# A minibinder for a pilus biosynthesis protein Q domain

The target was a bacterial toxin co-regulated pilus biosynthesis protein Q C-terminal domain-containing protein.

Target sequence: MMRCAAGILVAAALSCPASAEESPIDFVSGPLAGAAARNAKHEEAQASEGSGVVRTDTATFEAGGLFAFVDWSRLPGGYHWRSTDRIGSLTTWLQRALKATGYTVVRGDRTTVNSYLTQYRIISLTGSGDRCGVFDMQRTNHLIQGAVCVPNGGEVPLLAVLQGLSIDNVIGP

Starting binder sequence: MKDYLVIIRNKDTGDIIFDSFNADDGDFSSDSDEVKFEVEDYYKDLYKNSGNIEVFVRERDLFGRR

Backbone model:
Amino acid sequence: MMRCAAGILVAAALSCPASAEESPIDFVSGPLAGAAARNAKHEEAQASEGSGVVRTDTATFEAGGLFAFVDWSRLPGGYHWRSTDRIGSLTTWLQRALKATGYTVVRGDRTTVNSYLTQYRIISLTGSGDRCGVFDMQRTNHLIQGAVCVPNGGEVPLLAVLQGLSIDNVIGP
Amino acid sequence: MKDYLVIIRNKDTGDIIFDSFNADDGDFSSDSDEVKFEVEDYYKDLYKNSGNIEVFVRERDLFGRR
């Protein structure tokens, strides 16, 4: 039985497409519902002194002309992310990762999505005109960061995408 | 491109500093394990007078250069 062919006609099932990479990160509703996780990576960073470990999972998603990158980090139990402004360094990283020469901030706000304190910016990349919603979501020892991008100045459905984000026992609609 | 994220936690207060470090802007080893160690040492020295701290260093990659 081929798990890769569930949504494809029987003949197409014999040409097994690349399986979705295993990731705890998923989209269960909204514009990215059902998109396969790609570039999935799990990392652990040991504290320099002490016993703490920061565990991180990242993945990318594409569907319907949208691209998303999600980065979920968690501190050891008993640790909490403090409210700090991290969106600037995230935006700078994204600009470099996408090789954009600059960006403008279209708008930004703070809100709550599925019990996560959420800060975001909609940016427009210089040159391409692509738009990205850059987000930073925190609750207790969990930090979820990333971006949702659309080409050519399209509207970014950021909050709808984030409302569908699911990580078992961490976040979900 | 080698972008590192650095998390500095003060174990006494719970305060967390989050910083971004780009290794392409300096003289760093080509071995990524050595670069992480060098970045860790730099931040441990930078924050050595801030009390009882932990330093975590990780990489962040989108999926290659664009």
């Amino acid at each position: 039985m081929m798990r890769c062919a569930a949504g494809i006609l029987v003949a197409a099932a014999l040409s097994c497409p690349a399986s979705a990479e295993e990731s705890p990160i998923d989209f269960v509703s909204g514009p990215l519902a059902g998109a396969a996780a790609r570039n999935a990576k799990h990392e652990e960073a040991q504290a320099s002194e002490g016993s703490g470990v920061v565990r991180t999972d990242t993945a990318t998603f594409e569907a319907g002309g949208l691209f998303a990158f999600v980065d979920w980090s968690r501190l050891p139990g008993g640790y909490h992310w403090r409210s700090t402004d991290r969106i600037g360094s995230l935006t700078t990283w994204l600009q470099r990762a996408l090789k954009a020469t600059g960006y403008t901030v279209v708008r930004g706000d703070r809100t709550t999505v599925n019990s996560y304190l959420t800060q975001y910016r909609i940016i427009s990349l210089t040159g391409s005109g692509d738009r990205c919603g850059v987000f930073d979501m925190q609750r207790t020892n969990h930090l979820i960061q990333g971006a949702v991008c659309v080409p050519n100045g399209g509207e970014v459905p950021l909050l709808a995408v984030l409302q569908g984000l699911s990580i078992d026992n961490v976040i979900g609609p | 491109m080698k972008d590192y994220l650095v998390i500095i936690r003060n174990k006494d207060t719970g305060d967390i500093i989050f910083d971004s470090f780009n290794a392409d802007d300096g003289d760093f080893s080509s071995d990524s394990d050595e670069v992480k160690f060098e970045v860790e040492d730099y931040y441990k020295d930078l924050y050595k007078n801030s009390g009882n701290i932990e330093v975590f260093v990780r990489e962040r990659d989108l999926f290659g250069r664009r």

All structures and effects on binding described here were computed, and none was measured.

## The binder's strands and tail

In round 1, with p.Ile7Lys and p.Glu59Met in strands 1 and 3, predicted binding suffered. Neither this variant nor the starting binder could be placed reliably on the target, so contacts offered no explanation. The starting binder remained the parent sequence.

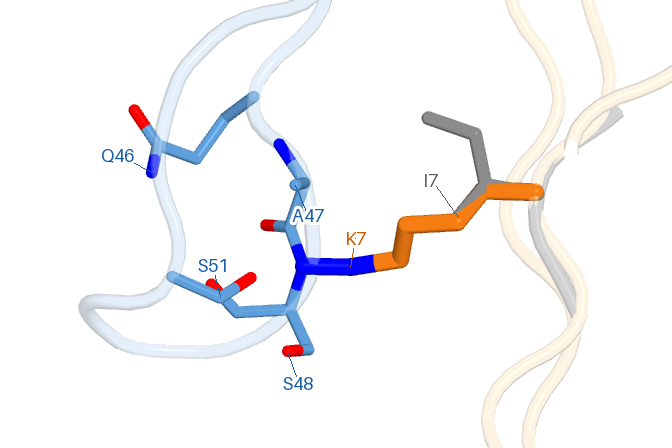
The site of p.Ile7Lys, with the old binder overlaid on the new pose, shows the old side chain in gray, the new in orange and target Gln46, Ala47, Ser48 and Ser51 in blue. In every panel, a dashed line is a polar contact in that particular model; only those that persist from model to model count as bonds in the text.

In round 2, p.Arg65Ile and p.Arg66Asp were predicted to make a poorer binder than the parent sequence. They replaced two positive charges in the tail with a hydrophobic group and an acid, but the pose stayed too uncertain to interpret. Both were dropped.

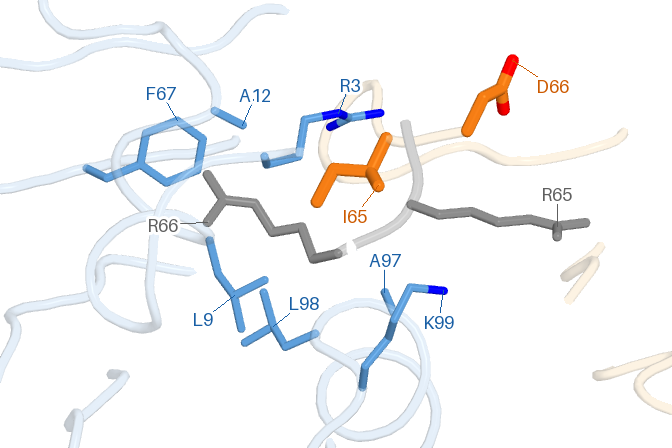
Mutations p.Arg65Ile and p.Arg66Asp appear with target Phe67, Ala97, Leu98 and Lys99.

Predicted affinity for the p.Arg9Ala variant went up in round 3. The binder now had a credible pose, with Ala9 of strand 1 resting against target Tyr79. Removing a long, charged side chain may have let the strand approach that ring, although there was no reliable earlier pose for comparison. The mutation was kept.

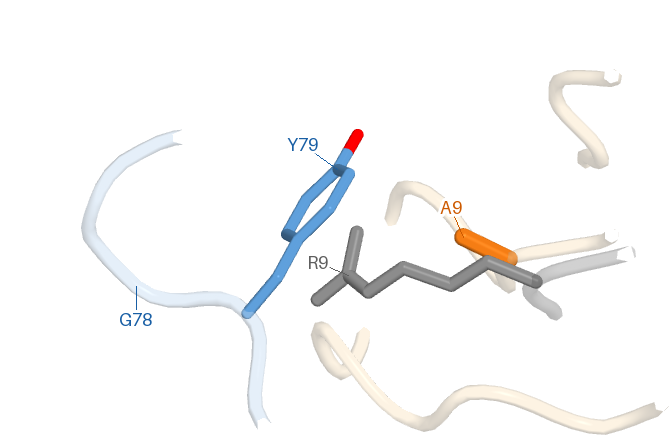
Mutation p.Arg9Ala appears with target Gly78 and Tyr79.

In round 4, the variant carrying p.Ile16Val and p.Leu62Phe was expected to bind better than the parent sequence. In strand 2, Val16 kept isoleucine's contacts with target Leu75 and Trp81 and added Tyr79 and His80. It also formed backbone hydrogen bonds with target His80 and Arg82, as paired strands do.

In the C-terminal loop, Phe62 touched only Trp93 and Ala97 of the target, where leucine had also reached Phe67, Phe69 and Leu98. Binder Asp15 gained a salt bridge to target Arg82, while binder Asp19 lost one to target Arg86. The backbone pairing was a plausible source of the gain, but neither mutation was tested alone. Both were carried forward.

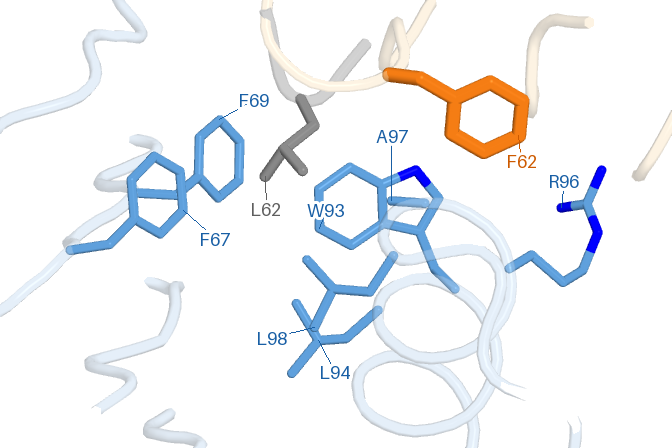
Mutation p.Leu62Phe appears with target Phe67, Phe69, Trp93, Ala97 and Leu98.

## Around the end of strand 3

Round 5 brought p.Asp15Met and p.Asp61Tyr, and no predicted change in binding. Met15 traded the salt bridge with target Arg82 for packing against it and His80, while Tyr61 in the loop likewise traded a bridge with target Lys41 for packing. The exchanges may have roughly balanced, and neither was kept.

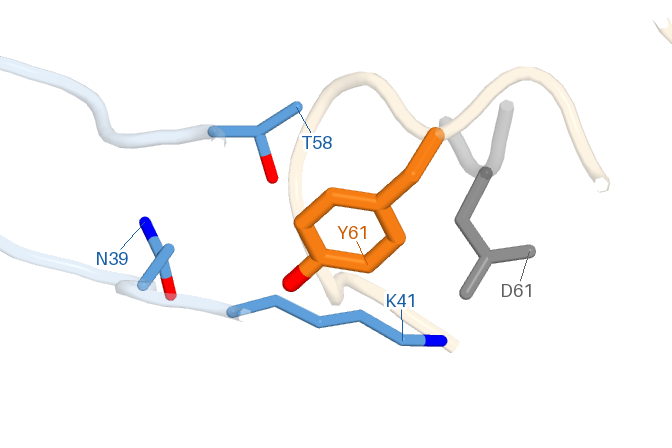
Mutation p.Asp61Tyr appears with target Asn39, Lys41 and Thr58.

With p.Glu59Gly in round 6, the modelled binder ranked alongside the parent sequence. Both residues only grazed target Glu43, suggesting that this side chain contributed little. Binder Arg60 also lost its salt bridge to target Asp71 without evident cost. The parent sequence stood.

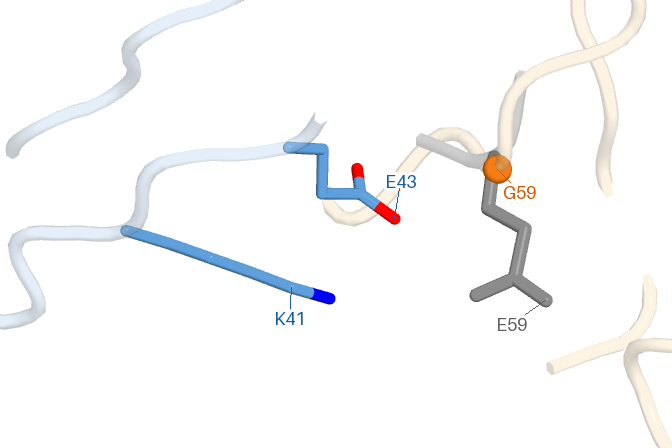
Mutation p.Glu59Gly appears with target Lys41 and Glu43.

In round 7, p.Arg60Met and p.Gly64Gln left predicted binding essentially unaffected. Met60 still lay against target Trp93 but lacked arginine's salt bridge to Asp71 and hydrogen bond to Gln145. Binder position 64 merely brushed target Asn39 either way. New packing, including binder Phe18 and Ser20 against target Trp93, may have compensated. Neither mutation was retained.

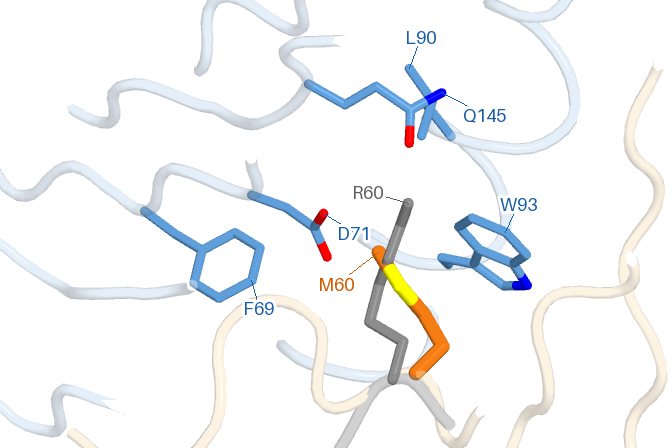
Mutation p.Arg60Met appears with target Asp71, Trp93 and Gln145.

## The binder's helix and strands 2 and 3

In round 8, p.Lys44Met was predicted to leave binding about the same. This helix lysine had only skimmed target Ser48, and methionine made no lasting contact, so there was apparently little to lose. The lysine stayed.

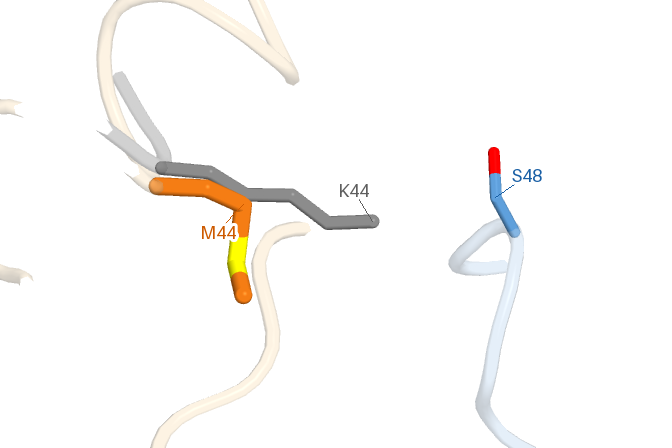
Mutation p.Lys44Met appears with target Ser48.

Predicted affinity for the round 9 variant, p.Gly14Ile with p.Arg58Lys, fell sharply. Gly14 had hydrogen-bonded through its backbone to target His80, whereas Ile14 leaned on target Tyr79 instead. Lys58 preserved arginine's salt bridge to target Asp71 and hydrogen bond to Ser73, but lost the hydrogen bond to Thr56. A branched residue may have disturbed a backbone shape suited to glycine, though either mutation could have been responsible. Both were discarded.

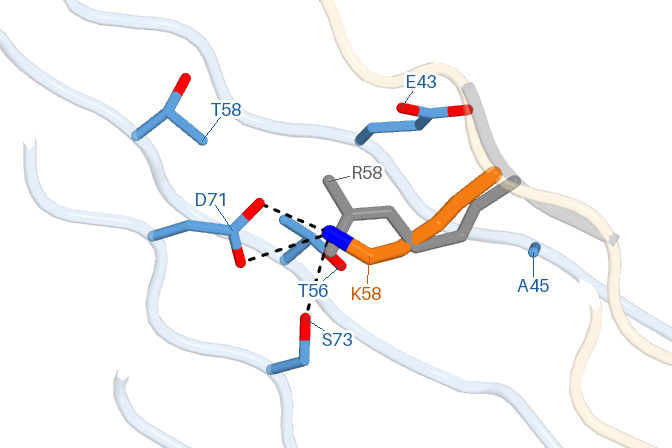
Mutation p.Arg58Lys appears with target Thr56, Asp71 and Ser73.

In round 10, a binder with p.Ile17Arg and p.Glu40Met was expected to bind much like the parent sequence. Arg17 packed against target Arg82 as isoleucine had, but brought like charges together. Met40 replaced glutamate's hydrogen bonds to target Ser48 with packing, while binder Val55 gained backbone hydrogen bonding to that serine, perhaps offsetting the costs. Neither mutation was kept.

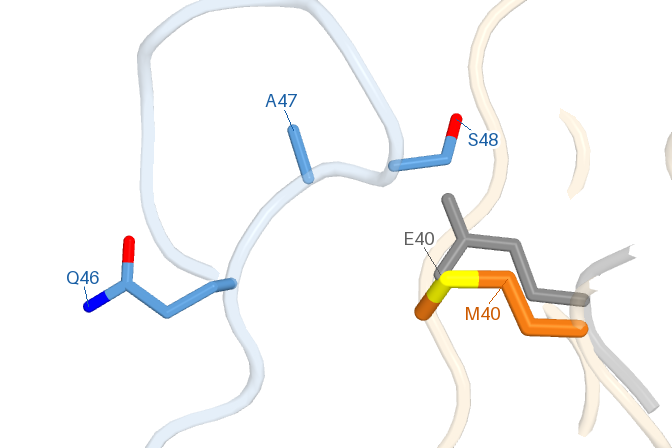
Mutation p.Glu40Met appears with target Gln46, Ala47 and Ser48.

Round 11 paired p.Glu54Lys with p.Arg60Gln and gave a large regression in predicted binding. Glu54 had touched target Ala47 and hydrogen-bonded to Tyr79, while binder Arg60 had engaged target Asp71, Trp93 and Gln145. The variant had no dependable pose at all. Since round 7 had tolerated losing Arg60, suspicion fell on the charge reversal at 54, although glutamine at 60 could not be cleared. Both were rejected.

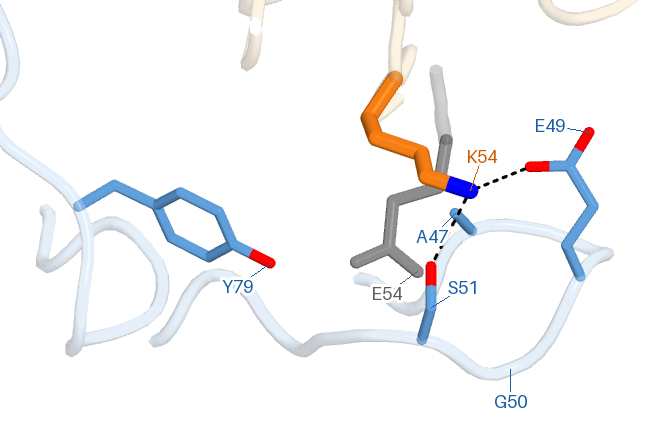
Mutation p.Glu54Lys appears with target Ala47, Glu49 and Tyr79.

With p.Glu54Arg and p.Arg58Val in round 12, the modelled binder ranked far below the parent sequence. Arg54 gained a salt bridge to target Glu49 but lost the hydrogen bond to Tyr79. Val58, short and nonpolar, touched target Val54 and gave up the polar links to Thr56, Asp71 and Ser73. As in round 9, binder Phe56 also left target Tyr79. New salt bridges apparently could not replace the original strand 3 contacts, and the pair was dropped.

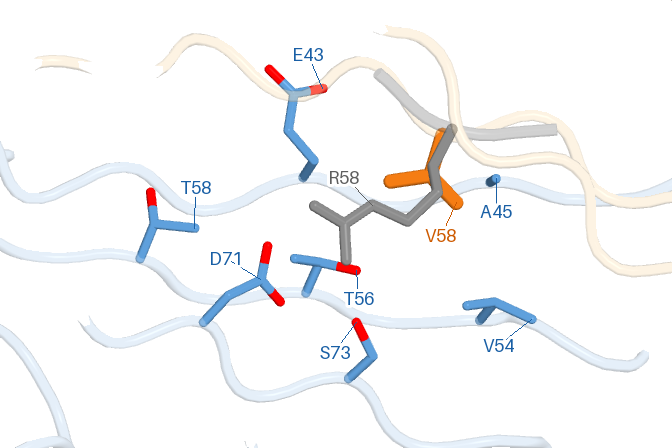
Mutation p.Arg58Val appears with target Val54, Thr56, Asp71 and Ser73.

## Around target Arg82 and Trp93

In round 13, with p.Asp15Glu and p.Arg60Phe, predicted binding improved. Glu15 lay against target His80 in place of aspartate's salt bridge to Arg82. Phe60 gave up arginine's polar bonds and nestled among target Phe69, Asp71, Leu90, Trp93 and Gln145, while binder Phe18 shifted its contacts to target Ser89 and Trp93.

An aromatic ring may have filled this partly hydrophobic site better than the flexible arginine, methionine or glutamine, although its effect was not isolated. Both mutations joined the parent sequence.

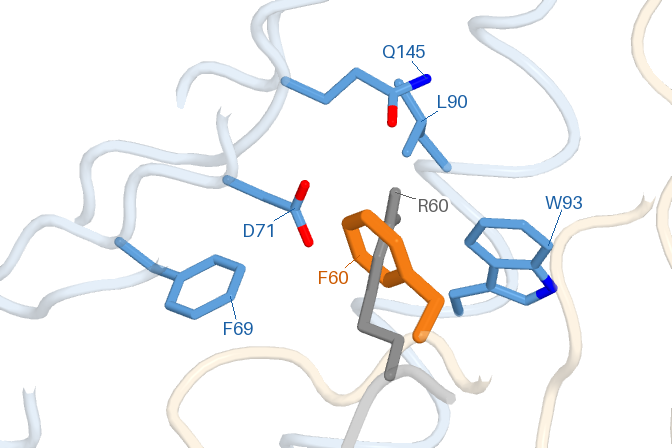
Mutation p.Arg60Phe appears with target Phe69, Asp71, Leu90, Trp93 and Gln145.

In round 14, p.Ile17Met and p.Phe28Tyr were predicted to make a better binder. Met17 rested on target Arg82 just as isoleucine had, and binder loop position 28 made no persistent target contact before or after. The contacts did not explain the gain. Both mutations were carried forward.

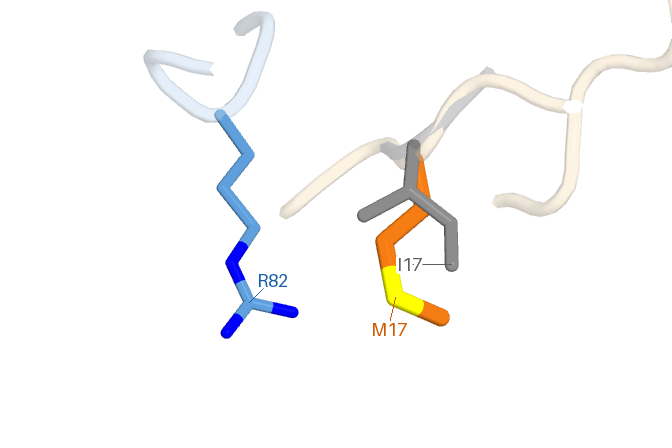
Mutation p.Ile17Met appears with target Arg82.

Predicted affinity for the round 15 variant, p.Asn22Phe with p.Gly26Lys, went down. Asn22 had grazed target Arg96, Phe22 only grazed target Trp93, and binder position 26 stayed off the interface. Binder Met1 lost its packing against target Arg96, but these small changes gave no clear cause. Neither mutation was kept.

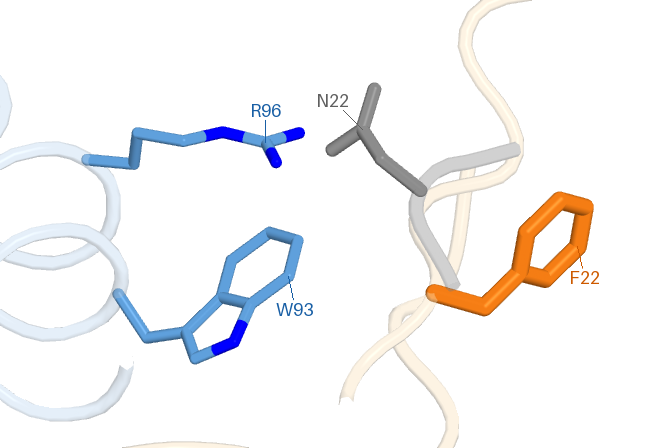
Mutation p.Asn22Phe appears with target Trp93 and Arg96.

## The binder's helix, strand 1 and C-terminal loop

In round 16, the variant with p.Asp41Gln and p.Lys44Leu was expected to bind about as well as the parent sequence. Gln41 picked up a glancing contact with target Ser48 as Leu44 lost one. As in round 8, this part of the helix seemed peripheral, and the parent sequence stood.

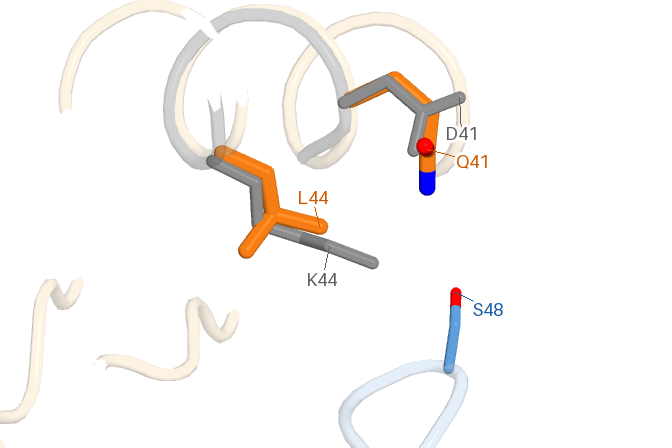
Mutations p.Lys44Leu and p.Asp41Gln appear with target Ser48.

Round 17 introduced p.Val6Ala and produced a large setback in predicted binding. Neither residue held a steady contact with the target, yet binder Met1, Asp3 and Ile7 lost packing against target Arg96, Trp93 and Leu75, respectively. Valine favors strand structure more than alanine does, and may have supported the fold that positioned these neighbors. It was retained.

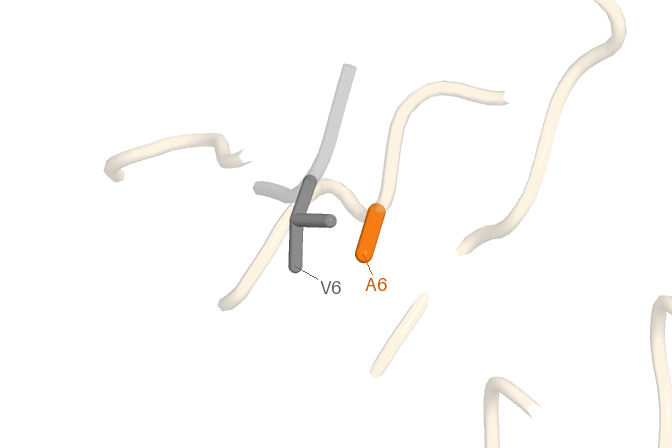
Mutation p.Val6Ala appears with no target residue close enough to draw.

With p.Asn10Ile and p.Phe63Tyr in round 18, the modelled binder ranked far below the parent sequence. Binder position 10 scarcely met target Tyr79 in either form. Phe63 had spanned target Phe67, Ala68, Phe69, Leu94 and Leu98, whereas Tyr63 held only Phe69. Burying a hydroxyl without a hydrogen-bond partner is costly, which may have displaced the ring, though an effect of Ile10 on the fold remained possible. Both were discarded.

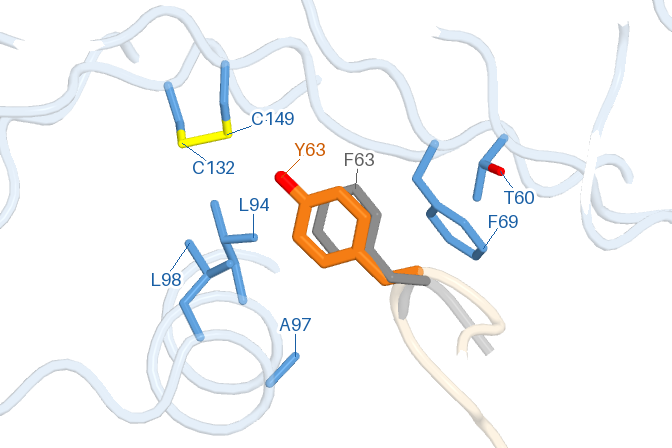
Mutation p.Phe63Tyr appears with target Phe69, Leu94, Ala97 and Leu98.

## The interface as a whole

The best design came from round 14 and was predicted to bind far better than the start. It carried p.Arg9Ala, p.Asp15Glu, p.Ile16Val, p.Ile17Met, p.Phe28Tyr, p.Arg60Phe and p.Leu62Phe.

Final binder sequence: MKDYLVIIANKDTGEVMFDSFNADDGDYSSDSDEVKFEVEDYYKDLYKNSGNIEVFVREFDFFGRR

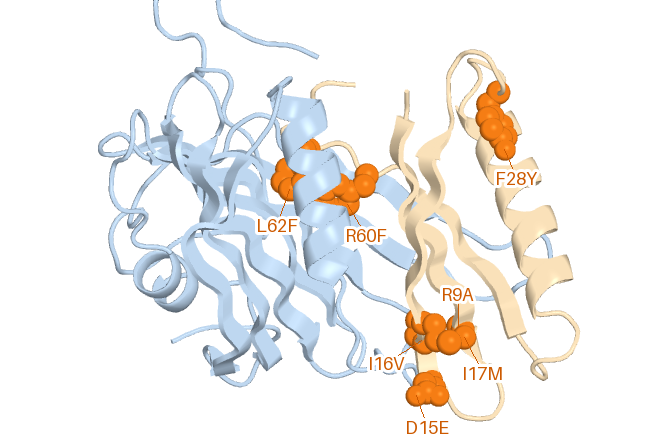
The final complex shows the target in pale blue, the binder in pale orange and side chains that differ from the start as orange spheres.

The predictions favored phenylalanines at binder positions 60, 62 and 63, together covering the hydrophobic surface around target Phe69, Leu90, Trp93 and Leu94. Along the target loop from Leu75 to Arg82, they favored compact binder residues: Ala9 for close packing, and Gly14 and Val16 for backbone pairing. Of the retained mutations, only p.Arg9Ala was tested alone.

On strand 3, the favored designs kept polar side chains, with binder Glu54 hydrogen-bonding to target Tyr79 and binder Arg58 engaging target Thr56 and Asp71. Binder positions 41, 44 and 59 tolerated the replacements tried.

The predictions argued against shrinking binder Val6 to alanine, even though it lay off the interface. Less certainly, because the mutations came in pairs, they also disfavored a binder with a bulky residue at 14, a positive charge at 54, lysine or valine at 58, or a hydroxyl on the ring at 63.